The target is a putative transcriptional regulator from Acetomicrobium.

Target sequence: MDHALLGKIIGNLLRKRRMELNYTQLDVCKAASISQGQLSRIENGLRIPSLALLLNICKKLNWNLNIGDITKFLSDDKSSEEKEENKENAEKEGSTEDGEDAEEPV

Starting antibody Fv, with VH and VL each numbered sequentially: VH: EVQLVQSGAEVKKPGASVKVSCKASGYTLTDYRTHWVRQAPGQGLEWIGGIHLPLDLLFYRRKFQGRVTMTADTSTSTVYMELSSLRSEDTAVYYCARADENKPYFDYWGQGTLVTVSS VL: DVQVTQSPSSLSASVGDRVTITCRSSESIDSEGVIIRHSWYLHKPGKAPQLLIYEKSIRASGVPDRFSGSGSGTDFTLTISSLQPEDFATYYCQQITAKDYTFGQGTKVEIK

All structures and binding outcomes here are computed predictions, not experimental measurements.

## Step 1: VH 55, 101 and 102

VH Leu55, Glu101 and Asn102 all change to Asp, and predicted affinity decreases sharply. In the parent (the best design so far), VH Leu55 rests on target Arg15 and Met19, VH Glu101 forms salt bridges with target Arg15 and Arg18, and VH Asn102 hydrogen-bonds to target Gln25. The variant has no reliable pose. Lost packing, shorter reach and added charge could each contribute.

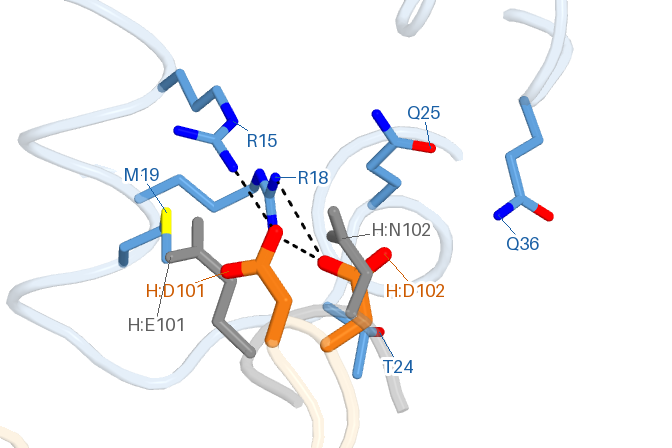
VH Glu101 to Asp and Asn102 to Asp (old side chains gray, new orange), with target Arg15, Arg18, Met19, Thr24, Gln25 and Gln36 in blue. Only one of the repeated predictions is pictured each time, with dashes for its possible hydrogen bonds; the text counts only contacts that most of the models share.

## Step 2: VH 102

VH Asn102 to His decreases predicted affinity. The parent's amide hydrogen-bonds to both the backbone and side chain of target Gln25, while lying against target Thr24. With His the pose is uncertain, perhaps because the larger ring cannot reproduce that geometry.

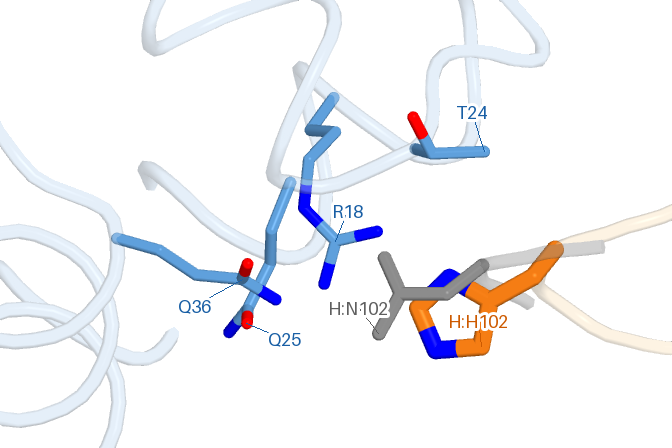
VH Asn102 to His, with target Arg18, Thr24, Gln25 and Gln36.

## Step 3: VL 37

With VL Arg37 to Tyr, predicted affinity falls steeply. Arg forms a salt bridge with target Asp27, which neutral Tyr cannot replace, and the variant finds no convincing placement.

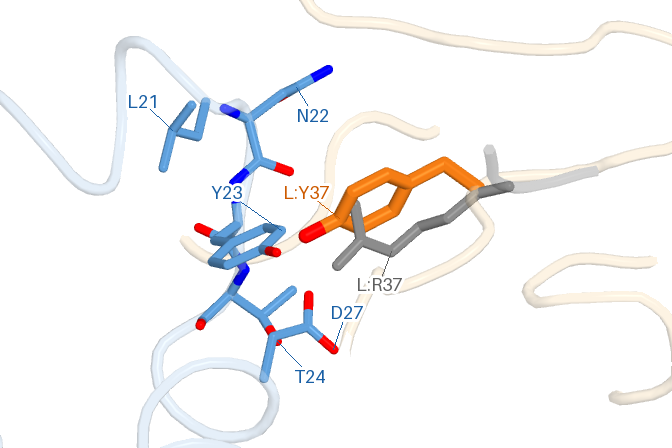
VL Arg37 to Tyr, laid onto the parent's pose, with target Tyr23, Thr24 and Asp27.

## Step 4: VL 37

Changing VL Arg37 to Val brings a large decrease in predicted affinity, with no dependable pose. Since a small aliphatic residue and a large aromatic one both fare badly, the likely cause is loss of the charge pairing with target Asp27.

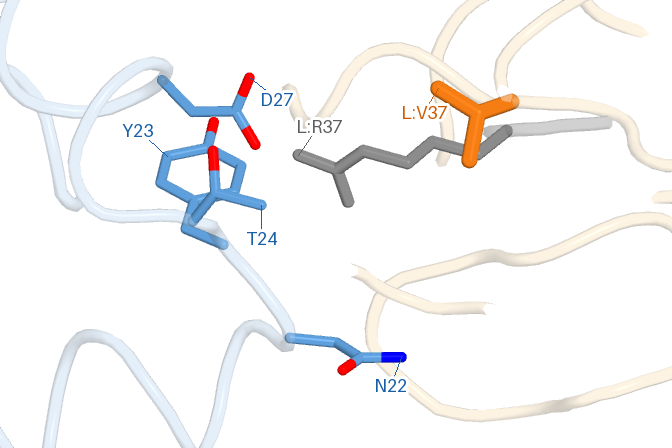
VL Arg37 to Val, laid onto the parent's pose, with target Tyr23, Thr24 and Asp27.

## Step 5: VH 52 and 101, VL 97

VH His52 to Phe, VH Glu101 to His and VL Thr97 to Ser together decrease predicted affinity greatly. In the parent, VH His52 lies against target Met19 and the backbone of VL Thr97 hydrogen-bonds to target Asn22. Removing the acid that pairs with target Arg15 and Arg18 is a plausible cause, but the pose is unresolved and this step isolates no replacement.

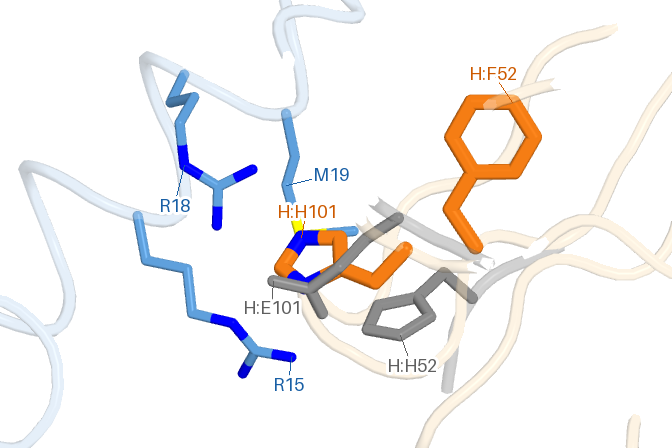
VH Glu101 to His and His52 to Phe, laid onto the parent's pose, with target Arg15, Arg18 and Met19.

## Step 6: VH 101

Predicted affinity decreases with VH Glu101 to Leu, and the pose becomes uncertain. Leu could in principle keep the contact with target Met19 and ease repulsion from nearby target Glu43. The salt bridges to target Arg15 and Arg18 seem to be worth more.

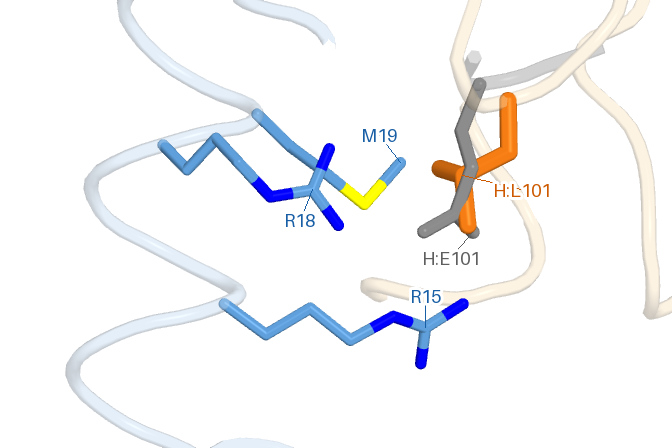
VH Glu101 to Leu, laid onto the parent's pose, with target Arg15, Arg18 and Met19.

## Step 7: VH 104

VH Pro104 to Met sharply lowers predicted affinity. Pro sits against target Thr24, and its ring restricts the CDR-H3 backbone. Long, flexible Met gives no reliable pose, possibly because it crowds the site or loosens the loop.

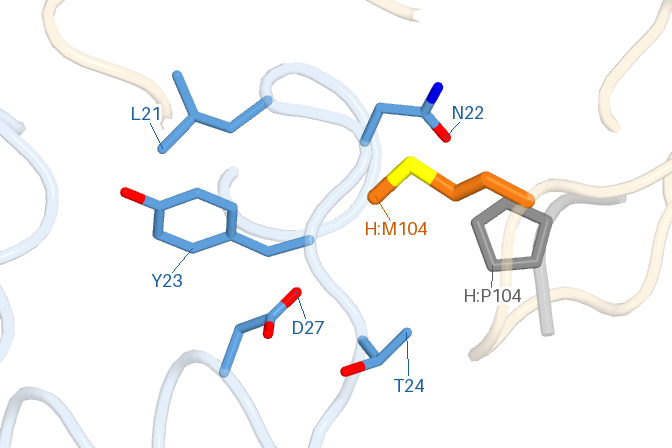
VH Pro104 to Met, laid onto the parent's pose, with target Asn22, Tyr23, Thr24 and Asp27.

## Step 8: VH 104

For VH Pro104 to Asp, the decrease in predicted affinity is large. Again the binder cannot be placed with confidence. That such different side chains both do poorly suggests a need for proline's shape or stiffness beside target Thr24.

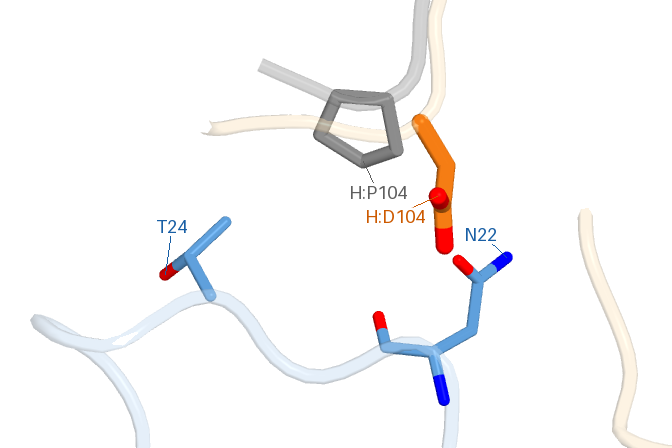
VH Pro104 to Asp, laid onto the parent's pose, with target Asn22 and Thr24.

## Step 9: VH 33, VL 97 and 98

VH Arg33 to Phe, VL Thr97 to Ser and VL Ala98 to Ser leave predicted affinity about level. VH Phe33 trades hydrogen bonds to target Asn22 and the target Met19 backbone for packing against that methionine. VL Ser97 keeps the backbone bond to target Asn22, while VL Ser98 only grazes target Leu21, where Ala packed. Gains and losses may cancel; the starting design remains the parent.

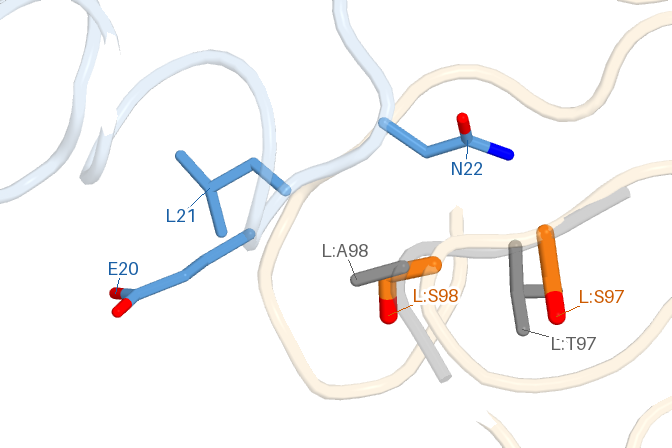
VL Ala98 to Ser and Thr97 to Ser, with target Glu20, Leu21 and Asn22.

## Step 10: VH 52

VH His52 to Glu decreases predicted affinity steeply, leaving no trustworthy pose. The His ring lies on target Met19, and a carboxylate is probably a poor partner for that nonpolar side chain, even with target Arg15 nearby.

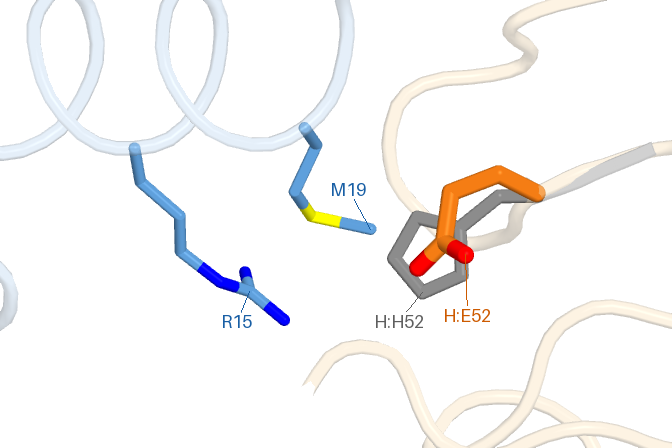
VH His52 to Glu, laid onto the parent's pose, with target Arg15 and Met19.

## Step 11: VL 97

With VL Thr97 to Leu, predicted affinity increases, and the variant becomes the parent. The backbone hydrogen bond to target Asn22 disappears, and Leu makes no lasting target contact. The pose shifts, however, and VL Tyr101 now packs against target Asn22. The benefit may be indirect, since Leu's own contacts do not explain it.

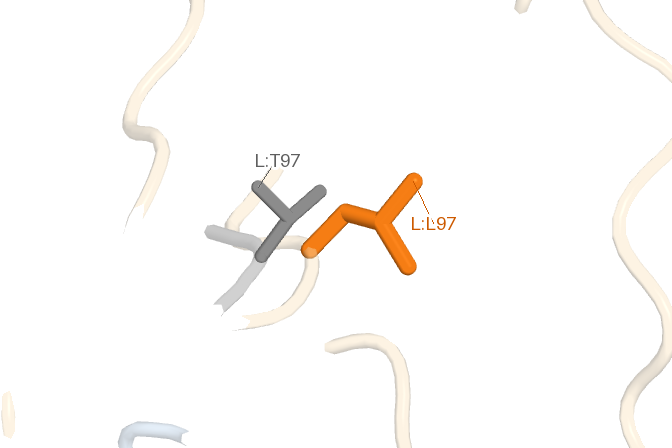
VL Thr97 to Leu, with the old binder laid onto the new pose and no target residue close enough to draw.

## Step 12: VH 52

VH His52 to Phe increases predicted affinity and is carried forward. Phe keeps the contact with target Met19 and also reaches target Arg15. A larger, nonpolar ring probably suits the methionine and the arginine's aliphatic stem. The same replacement was part of step 5, where its companions or the different parent may have hidden its value.

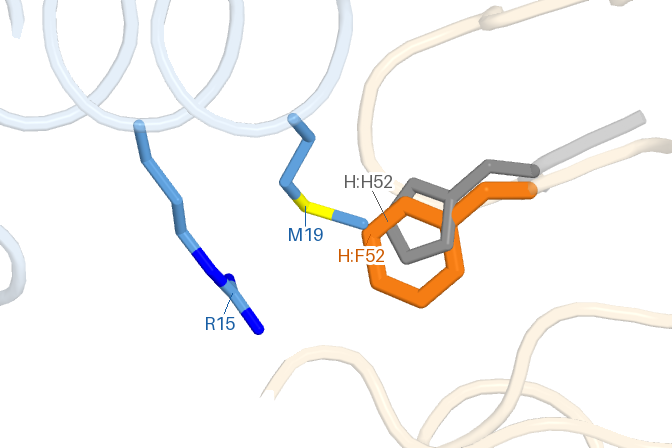
VH His52 to Phe, with target Arg15 and Met19.

## Step 13: VH 57, VL 35 and 96

After VH Leu57 to Val, VL Ile35 to Pro and VL Ile96 to Gln, predicted affinity is essentially unchanged, so the parent stays. The shorter Val keeps target Met19 and Glu20 but loses target Lys16. VL Pro35 gives up target Tyr23 and Asp27, and packing on target Asn22 fades at VL 96 and VL Tyr101. In apparent compensation, VH Arg33 settles against target Asn22, VH Pro104 meets target Thr24, and VL Asp30 hydrogen-bonds to target Tyr23.

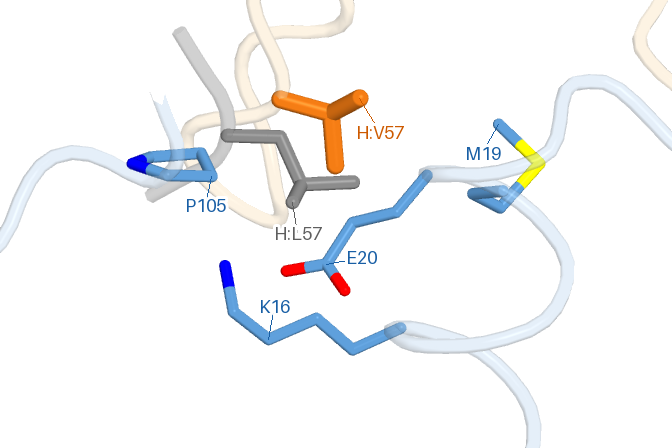
VH Leu57 to Val, with target Lys16, Met19, Glu20 and Pro105.

## Step 14: VL 33, 37 and 96

Combining VL Gly33 to Phe, Arg37 to Asn and Ile96 to Met strongly decreases predicted affinity. In the parent, the VL Gly33 backbone hydrogen-bonds to target Tyr23 and VL Ile96 rests on target Asn22; the variant has no credible pose. Losing the salt bridge to target Asp27 fits steps 3 and 4, though the other replacements may contribute.

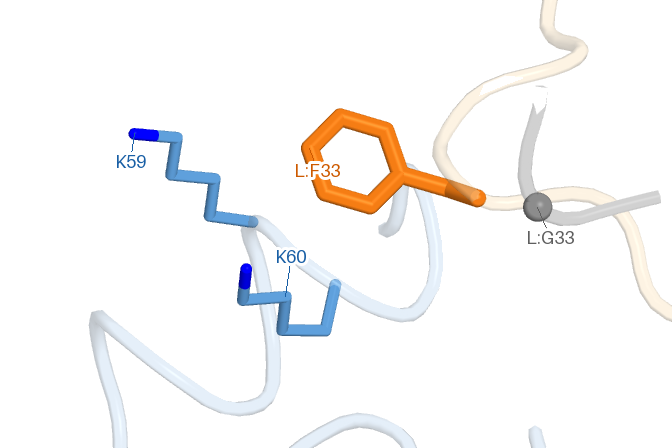
VL Gly33 to Phe, with target Lys59 and Lys60.

## Step 15: VL 98, 99 and 100

VL Ala98 to Pro, Lys99 to Phe and Asp100 to Pro increase predicted affinity, and all three enter the parent. VL Phe99 packs against target Asn22, which Lys only brushed. Neither proline holds a target contact, and VL 98 loses its backbone bond to target Asn22.

Elsewhere, VH Pro104 gains contact with target Thr24, and VL Asp30 and Val34 with target Tyr23, while VL Ile35 and Ile96 lose their packing. The prolines may stiffen CDR-L3 and present the Phe ring, but the credit cannot be divided.

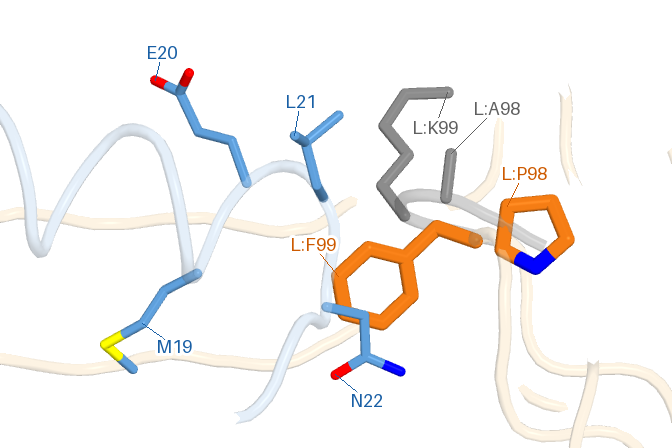
VL Lys99 to Phe and Ala98 to Pro, with target Met19, Glu20, Leu21 and Asn22.

## Step 16: VL 33

VL Gly33 to Ala makes no real difference to predicted affinity and is not kept. Neither residue contacts the target consistently here. The pose shifts, parting VL Asp30 from target Tyr23 and VL Val34 from target Asp27, at no evident cost.

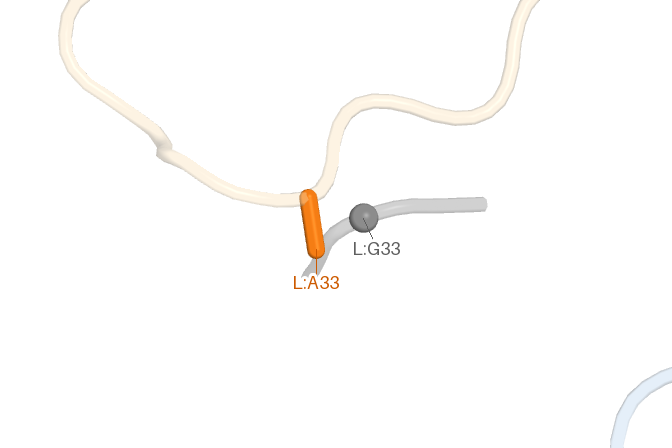
VL Gly33 to Ala, with the old binder laid onto the new pose and no target residue close enough to draw.

## Final design

The best design is the one from step 15: VH: EVQLVQSGAEVKKPGASVKVSCKASGYTLTDYRTHWVRQAPGQGLEWIGGIFLPLDLLFYRRKFQGRVTMTADTSTSTVYMELSSLRSEDTAVYYCARADENKPYFDYWGQGTLVTVSS VL: DVQVTQSPSSLSASVGDRVTITCRSSESIDSEGVIIRHSWYLHKPGKAPQLLIYEKSIRASGVPDRFSGSGSGTDFTLTISSLQPEDFATYYCQQILPFPYTFGQGTKVEIK

It carries VH His52 to Phe and VL Thr97 to Leu, Ala98 to Pro, Lys99 to Phe and Asp100 to Pro. Its predicted affinity is far above the start's, and the interface is modelled with moderate confidence. In this complex VL Leu97 does reach the target, lying against its Asn22 and Tyr23.

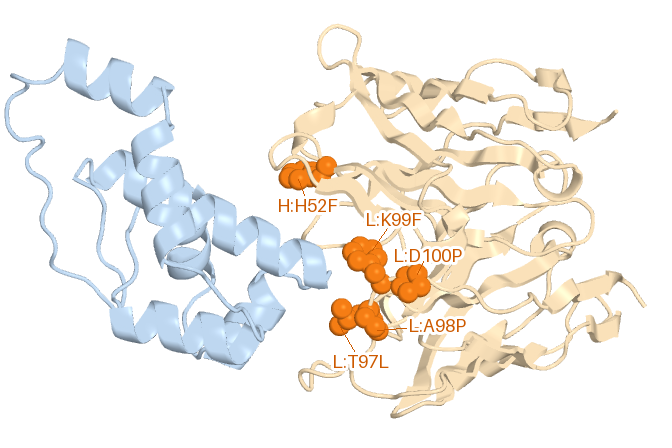
The final complex, with the target pale blue, the binder pale orange and side chains that differ from the start as orange spheres.

## What this target wants

The predictions favor long, complementary charges: Glu at VH 101 for target Arg15 and Arg18, and Arg at VL 37 for target Asp27. They also favor a small amide at VH 102 to hydrogen-bond with target Gln25, and Pro at VH 104 beside target Thr24.

Around target Met19 they prefer nonpolar side chains, with Phe at VH 52 alongside the leucines at VH 55 and 57. Near target Asn22 and Tyr23 they prefer a more hydrophobic CDR-L3, with Leu at VL 97 and, as a group, Pro, Phe and Pro at VL 98 to 100.

They argue against removing either charged anchor, putting an acid at VH 52, placing His at VH 102, or exchanging VH Pro104 for a flexible or charged residue.